User: The target is a nuclear transport factor 2 family protein from Hyphomicrobiales: MSDHAETIRKLYAAFVADDRTTAESLIAPGFTFTSPHDDALDRDAYFQTCWPNGGKIEDISVETVLVEGDTAYATYKATAPGGRTFRNVEVFTFDGRLVATVDVYFGAERVNGAFAAKPRS

The starting nanobody, numbered sequentially, is: EVQLVESGGGLVQPGGSLRLSCVGSGRSLSIYATGWYRQAPGQEPEFLARITTTGRTDYADSVKGRFTISRDLAKSTVYLQMDYLKPEDTAVYYCNAGFSFSPLGAWGQGTQVTVSS

Predicted complex (target, then binder):
Amino acid sequence: MSDHAETIRKLYAAFVADDRTTAESLIAPGFTFTSPHDDALDRDAYFQTCWPNGGKIEDISVETVLVEGDTAYATYKATAPGGRTFRNVEVFTFDGRLVATVDVYFGAERVNGAFAAKPRS
Amino acid sequence: EVQLVESGGGLVQPGGSLRLSCVGSGRSLSIYATGWYRQAPGQEPEFLARITTTGRTDYADSVKGRFTISRDLAKSTVYLQMDYLKPEDTAVYYCNAGFSFSPLGAWGQGTQVTVSS
């Protein structure tokens, strides 16, 4: 397992465990976080918005981590309370050993195996 | 777990204005990106507007210049100001709150907007 892949797995484990100290040690000062809902949250904004949910995701089961140079692609399945699950793809870049950017691509939410209800015709 | 309730819909004539409100409870709206979608009968939901956790806004091209999203975190409320309404804006309008890190989130029950003469 590459050092980058190990760092990614540690970061996901830290989120599940509500271990912000470990997450801070893995993330670069110039870090940005991008997702379908937010563009380029800086490091402070990331910790202010995402980390109130530390420990509230029951499990993150990493499926694949592919590393090429200082870029990595990770897929995972997450389990949240109430039978809620989703799969994401996340693209990481690194500055040395530290995570420099994360781009998140959402999979659909499922509730007890079925796609979650949304507004429909 | 955040819970959302929309209000402010109704019947309005073409060219008119409405302001929709979405009140959140349970958790602070500051940790969510919030937005508005609409759905007309027999159609797929359409994204309209989003305000990010840091306060930046994005709009669908179909409503840019006519609709304005805003929020008041102290009142736990997200607004959609809709101006220069057209019959094709007729739909149920839903607000959404979503996390930056996941597709998890919440939807309101919707509020009907009808634009008709």
């Amino acid at each position: 397992m590459s050092d980058h892949a190990e760092t990614i797995r540690k970061l996901y484990a830290a989120f599940v465990a509500d271990d912000r100290t470990t997450a801070e040690s893995l993330i670069a000062p110039g870090f940005t976080f991008t997702s379908p809902h937010d563009d380029a949250l800086d490091r402070d904004a990331y910790f202010q918005t995402c980390w109130p949910n530390g420990g509230k995701i029951e499990d993150i089961s990493v499926e694949t981590v592919l590393v090429e140079g200082d870029t990595a692609y990770a897929t995972y399945k997450a389990t949240a309370p109430g039978g809620r699950t989703f799969r994401n793809v996340e693209v990481f870049t690194f500055d040395g050993r530290l995570v420099a950017t994360v781009d998140v691509y959402f999979g659909a939410e499922r509730v007890n195996g079925a796609f979650a209800a949304k507004p429909r015709s | 777990e955040v819970q959302l309730v929309e209000s402010g819909g109704g019947l309005v004539q073409p060219g008119g204005s409405l302001r929709l409100s979405c009140v959140g409870s349970g958790r602070s709206l500051s940790i969510y990106a919030t937005g508005w979608y609409r759905q007309a009968p027999g159609q797929e939901p359409e994204f309209l507007a989003r305000i990010t956790t840091t306060g930046r806004t994005d709009y669908a091209d179909s409503v840019k210049g006519r609709f304005t999203i805003s929020r008041d975190l102290a009142k736990s409320t997200v607004y959609l100001q809709m101006d220069y309404l057209k019959p094709e804006d007729t739909a149920v309008y839903y607000c959404n709150a979503g996390f930056s890190f996941s597709p998890l989130g919440a939807w309101g029950q919707g509020t009907q907007v009808t634009v008709s003469s």

Advisor: All structures and binding effects here are predictions from modelled interfaces, not measurements.

User: Should I expect Phe101Thr + Pro103Asn to boost binding? In CDR3, Phe101 packs against the target's Phe15, Cys50, Asn53 and Ile57, and Pro103 against its Phe86 and Phe106.

Advisor: No, expect a decline. No reliable binding pose emerges. Both mutations put polar side chains against largely hydrophobic surfaces, which probably costs packing.

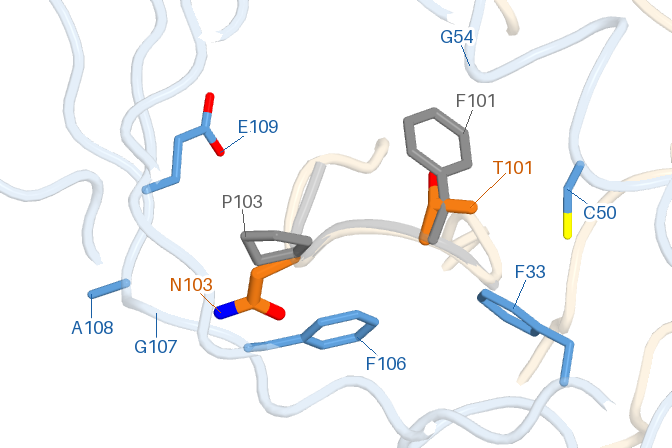
Phe101Thr + Pro103Asn near Phe33, Cys50 and Phe106, with old side chains gray, new ones orange and target residues blue. Dashes in these pictures mark polar contacts in a single prediction; only those that persist from model to model count as bonds in the text.

User: Would Gly98Asp + Ser100Asn + Leu104Phe compromise the hold? In CDR3, Gly98 grazes the target's His37, Ser100 hydrogen-bonds to Ser35 and Asp38, and Leu104 lies against Arg84, Phe86 and Glu109.

Advisor: Yes, severely, by prediction. The placement becomes uncertain. Asp98 may crowd His37 or Asn100 may disturb the hydrogen bonds, but their effects cannot be separated.

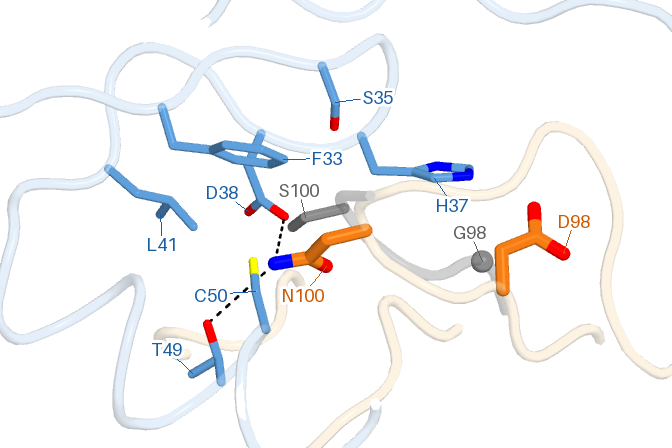
Ser100Asn + Gly98Asp near target Ser35, His37 and Asp38.

User: Does Phe99Met + Leu104Phe make a better binder than the working design? CDR3's Phe99 rests on the target's Asn53, and Leu104 on Arg84, Phe86 and Glu109.

Advisor: No, they are predicted to be on par, so the starting sequence stays. Met99 still touches Asn53, while Phe104 keeps leucine's partners and adds the target's Ala80. Both sites seem to tolerate another hydrophobic residue, which points to the other mutations in the previous step.

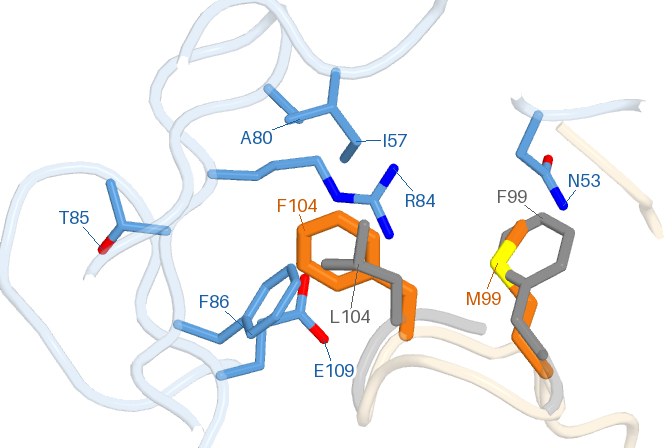
Leu104Phe + Phe99Met near target Asn53, Ala80, Arg84 and Phe86.

User: Is Thr53Phe + Phe99Leu + Gly105Leu a weaker or stronger partner? Thr53 in CDR2 hydrogen-bonds to the target's Asp38 and touches Thr49. Phe99 meets Asn53, and the backbone of CDR3's Gly105 bonds to Arg84.

Advisor: Stronger, the predictions suggest, and it becomes the working design. Phe53 trades a side-chain hydrogen bond for packing on the target's helical Ala45, Gln48 and Thr49. Leu99 leaves Asn53 but gains a backbone bond to His37, and Leu105 keeps the Arg84 bond. The ring covering the helix plausibly helps, though no mutation is isolated.

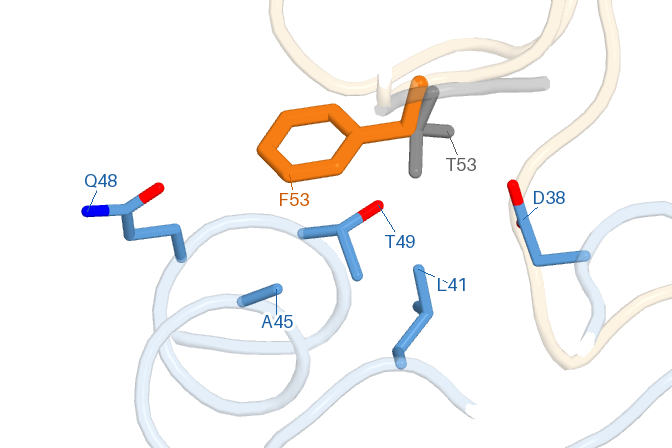
Thr53Phe near target Ala45, Gln48 and Thr49.

User: Is a boost likely from Phe53Trp + Leu104Tyr? Phe53 covers that target helix, and Leu104 contacts Arg84, Phe86 and Glu109.

Advisor: No, expect a steep decline, with no dependable pose. Tryptophan may be too bulky for the helix site. Since phenylalanine was tolerated at 104, tyrosine's hydroxyl could also be unwelcome.

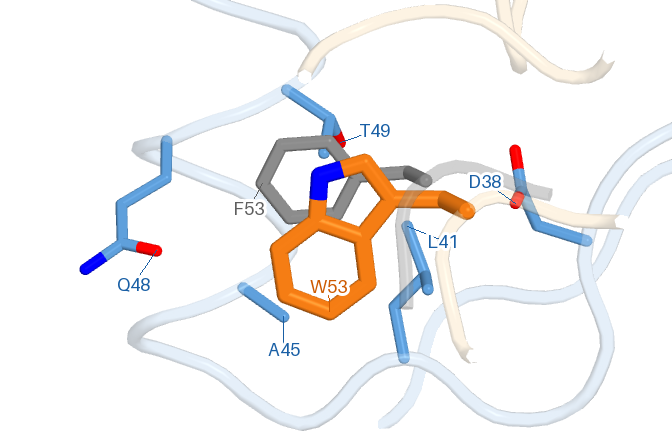
Phe53Trp near target Leu41, Ala45, Gln48 and Thr49.

User: Would Ser102Gly + Leu105Gly loosen the grip? CDR3's Ser102 touches the target's Phe86 and bonds to His37 through its backbone, while Leu105's backbone bonds to Arg84.

Advisor: Yes, probably drastically, and the binder finds no settled position. The starting design made the Arg84 bond with Gly105, so suspicion falls more on Gly102, which may leave the loop too flexible.

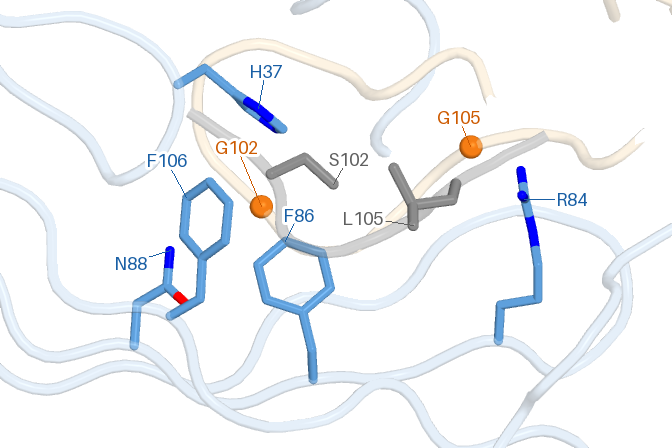
Ser102Gly + Leu105Gly near target His37, Arg84 and Phe86.

User: Does Phe53Ile + Gly98Ser + Pro103Arg improve on the working design? Phe53 lies on the target's helix, Gly98 brushes His37, and Pro103 meets Phe86 and Phe106.

Advisor: No, it is predicted to be far poorer. Without a trustworthy pose the cause is unclear, but it removes an aromatic ring and replaces a compact, rigid proline with a long, charged side chain.

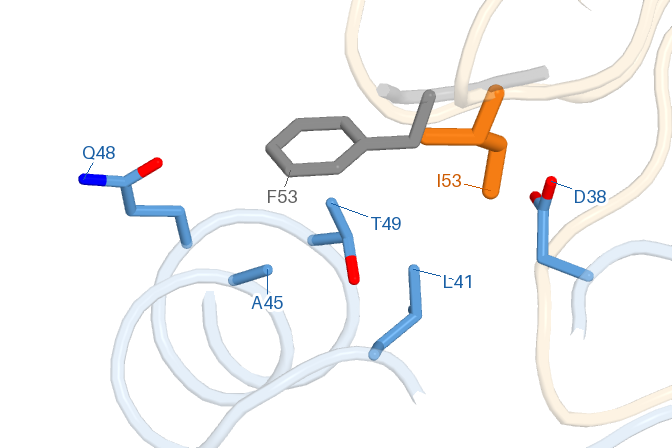
Phe53Ile near target Ala45, Gln48 and Thr49.

User: Does Ser102Glu + Pro103Trp weaken or strengthen the pairing? Both original residues touch the target's Phe86, with Ser102 also reaching His37 and Pro103 Phe106.

Advisor: It appears to weaken greatly, and the modelled docking is unreliable. Both replacements are much larger, so this stretch of loop may lack room against the target's strands.

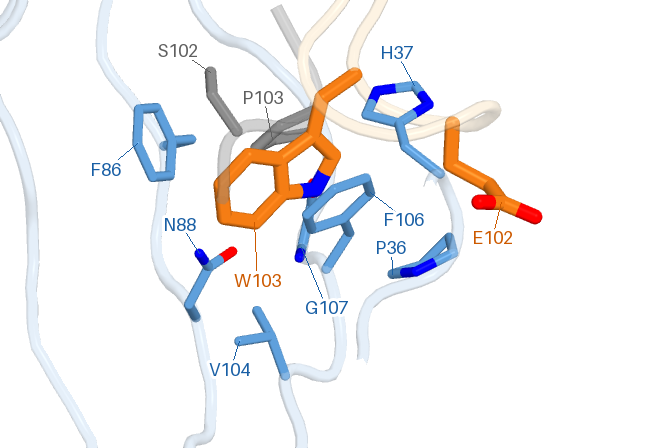
Pro103Trp + Ser102Glu, overlaid on the earlier design's pose, near target His37, Phe86 and Phe106.

User: Should Leu99Phe + Ser100Tyr boost binding? Leu99's backbone bonds to the target's His37, and Ser100 hydrogen-bonds to Ser35, Asp38 and Thr49.

Advisor: Yes, a boost is likely, and both carry forward. Phe99 keeps the His37 bond and regains Asn53. Tyr100 keeps its backbone bond to Ser35 and packs among His37, Asp38, Leu41 and Thr49, perhaps filling space serine left empty. The binder's Thr52 and Arg56 gain bonds to Asp38, while Phe53 loses its own.

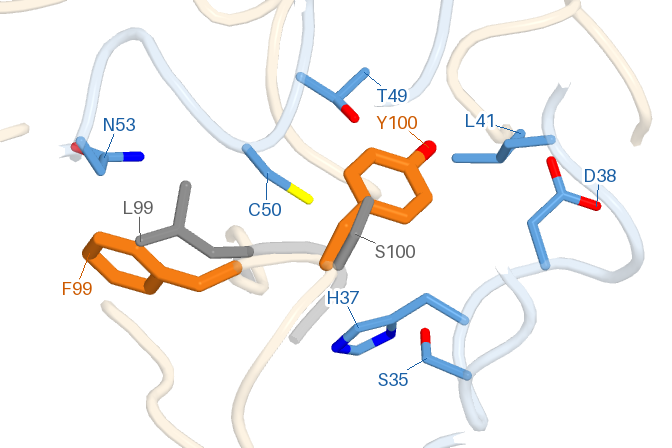
Ser100Tyr + Leu99Phe near target His37, Asp38, Leu41 and Asn53.

User: Would Phe99Pro + Pro103Ile + Leu104Arg undermine the hold? Phe99 contacts the target's His37 and Asn53, Pro103 its Phe86, Phe106 and Gly107, and Leu104 its Arg84, Phe86 and Glu109.

Advisor: Yes, very likely by a wide margin. No convincing pose remains. Removing one proline and adding another may reshape CDR3, and Arg104 could be repelled by Arg84 despite the nearby Glu109.

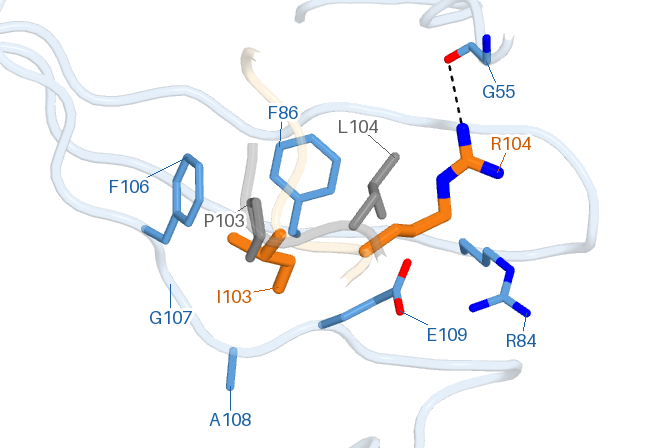
Pro103Ile + Leu104Arg near target Arg84, Phe86, Phe106 and Glu109.

User: Is the Phe53Leu + Phe101Val version a better binder? Phe53 spans the target's Ala45, Gln48 and Thr49, and Phe101 sits among Phe15, Cys50, Asn53 and Ile57.

Advisor: No, it is modelled as much poorer. Leu53 retains only Thr49. Val101 keeps Phe15, Cys50 and a backbone bond to Asn88, and picks up Phe33, but loses Asn53 and Ile57. Smaller hydrophobic residues apparently cannot cover what the rings did.

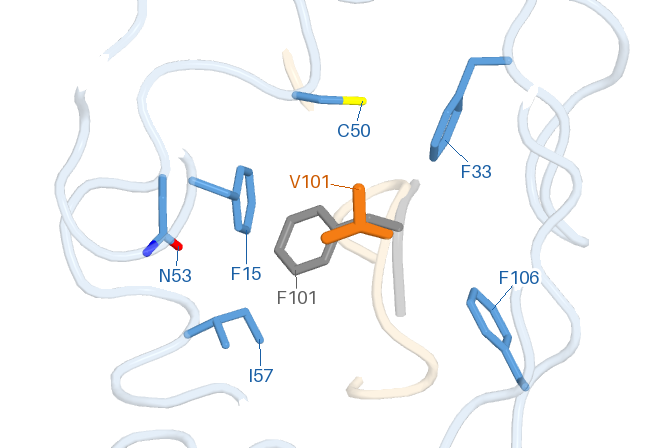
Phe101Val near target Phe15, Phe33, Cys50 and Ile57.

User: Is Phe53Tyr + Phe101Tyr + Ser102Arg a weaker or stronger partner? The phenylalanines occupy the target's helix site and Phe15 pocket, and Ser102 touches Phe86.

Advisor: Far weaker, it appears, with no credible modelled pose. A hydroxyl may be hard to bury at 101, or arginine too large at 102, so tyrosine itself cannot be judged.

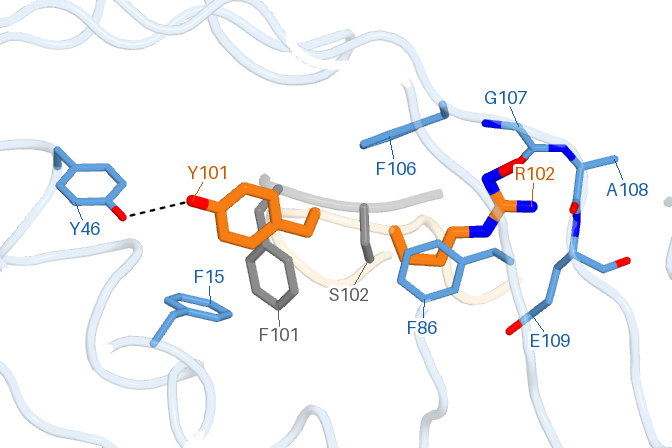
Phe101Tyr + Ser102Arg near target Phe15, Phe86 and Phe106.

User: Can I expect a boost from Ile31Glu + Phe53Val + Ser102Pro? CDR1's Ile31 touches the target's Pro52, Phe53 its helix, and Ser102 its Phe86.

Advisor: No, expect a sharp drop and an ill-defined pose. Charge beside Pro52, reduced helix coverage and a constrained CDR3 backbone could each contribute.

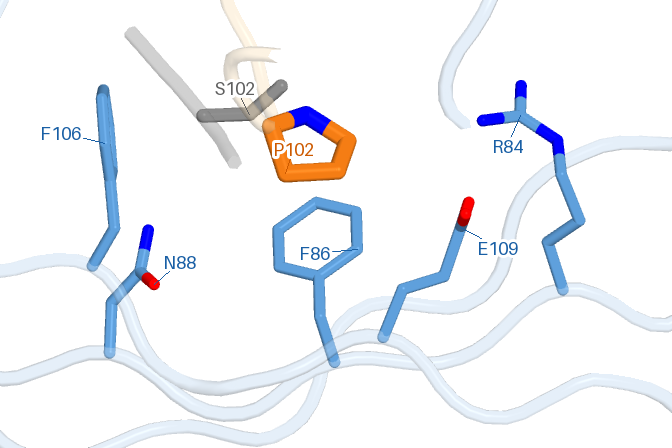
Ser102Pro near target Phe86, Asn88 and Phe106.

User: Would Arg27Leu + Phe101Ser compromise the hold? CDR1's Arg27 hydrogen-bonds to the target's Pro52 backbone and Asn53, though it lies near the like-charged Lys56. Phe101 fills the Phe15 pocket.

Advisor: Yes, the predicted loss is large. Leu27 makes no lasting contact, and Ser101 touches only the target's Phe33. Lost hydrogen bonds and a vacated pocket probably outweigh any relief from charge repulsion.

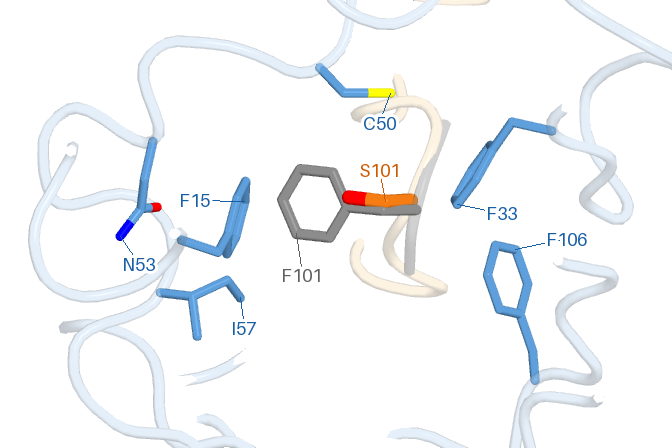
Phe101Ser near target Phe15, Phe33, Cys50 and Ile57.

User: Does Tyr32Ile + Ser102Val beat the working design? CDR1's Tyr32 has no stable target contact, and Ser102 rests on the target's Phe86.

Advisor: No, it is predicted to be much poorer, with an unresolved pose. The contacts do not explain why. Branched valine may fit badly at 102, or Tyr32 may support the binder's loops.

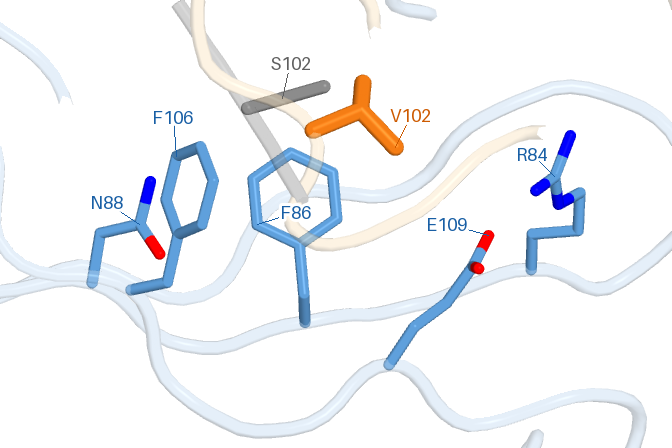
Ser102Val near target Phe86, Asn88 and Phe106.

User: Does Ile31Pro + Leu105Ala make a weaker or stronger partner? Ile31 packs against the target's Pro52, and Leu105's backbone bonds to Arg84.

Advisor: Stronger, by prediction, so this becomes the working design. Pro31 touches both Thr49 and Pro52, and the binder's Tyr32 gains a hydrogen bond to Asn53. Ala105 only skims Arg84. Proline may steady CDR1 against the target, although either mutation could be responsible.

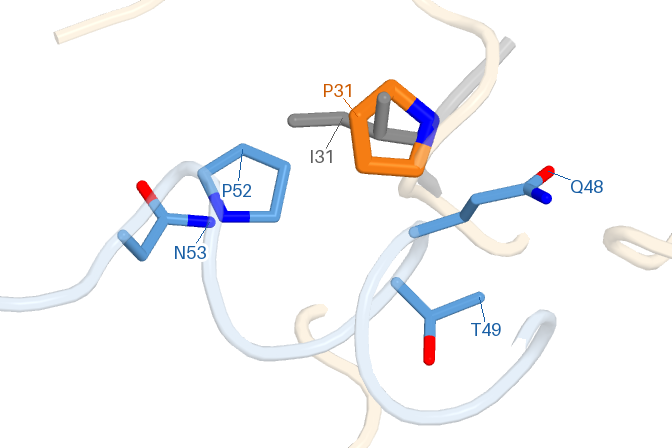
Ile31Pro near target Thr49, Pro52 and Asn53.

User: Should I expect Gly98Arg + Tyr100Phe to boost binding? Gly98 grazes the target's His37. Tyr100 packs among His37, Asp38, Leu41 and Thr49, and hydrogen-bonds to Ser35 and Asp38.

Advisor: No, expect a large decline. Arg98 packs on His37 and Phe100 touches more residues, but its Asp38 bond is gone. The binder's Arg27 also loses its bonds to Pro52 and Asn53, and Pro31 leaves Pro52. The missing hydroxyl or arginine's bulk may shift the binder.

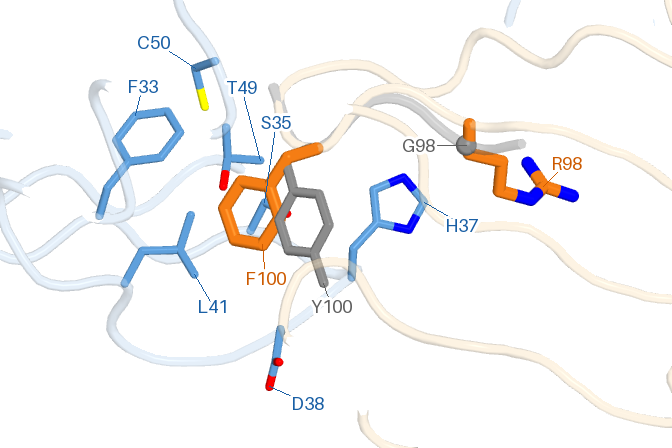
Tyr100Phe + Gly98Arg near target Ser35, His37, Asp38 and Thr49.

User: Which design is best overall, and what does this target want?

Advisor: The working design, with Ile31Pro + Thr53Phe + Ser100Tyr + Gly105Ala, has a confident pose and is predicted to bind far better than the start: EVQLVESGGGLVQPGGSLRLSCVGSGRSLSPYATGWYRQAPGQEPEFLARITFTGRTDYADSVKGRFTISRDLAKSTVYLQMDYLKPEDTAVYYCNAGFYFSPLAAWGQGTQVTVSS

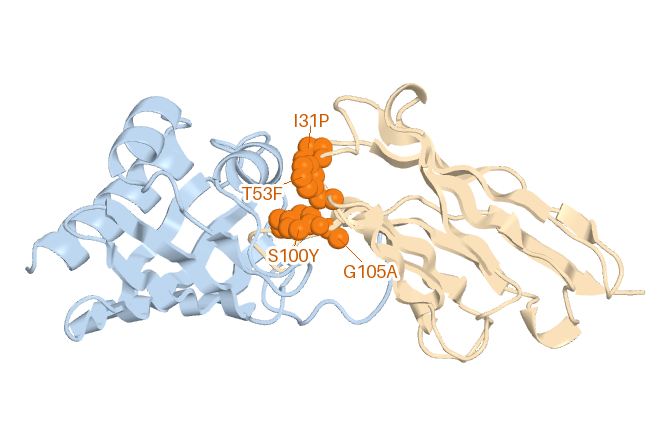
The final complex, with the target pale blue, the binder pale orange and side chains changed from the start as orange spheres.

The predictions favor aromatic rings at three binder positions: Phe101 in the target's Phe15 pocket, Phe53 on its Ala45, Gln48 and Thr49, and Tyr100 packing by Leu41 while bonding to Asp38. They favor compact Ser102 and Pro103 against Phe86, and Pro31 beside Pro52. Around these, Arg27 and Tyr32 bond to the target's Asn53, and Thr52 and Arg56 to Asp38. Binder positions 99 and 104 accept some hydrophobic alternatives, and 105 seems permissive.

The predictions argue against shrinking Phe53 or Phe101, enlarging Gly98, or replacing Ser102 or Pro103, although every such mutation came with others. Extra contacts alone do not predict a better binder: side chains that fit while preserving the surrounding hydrogen bonds appear to matter more.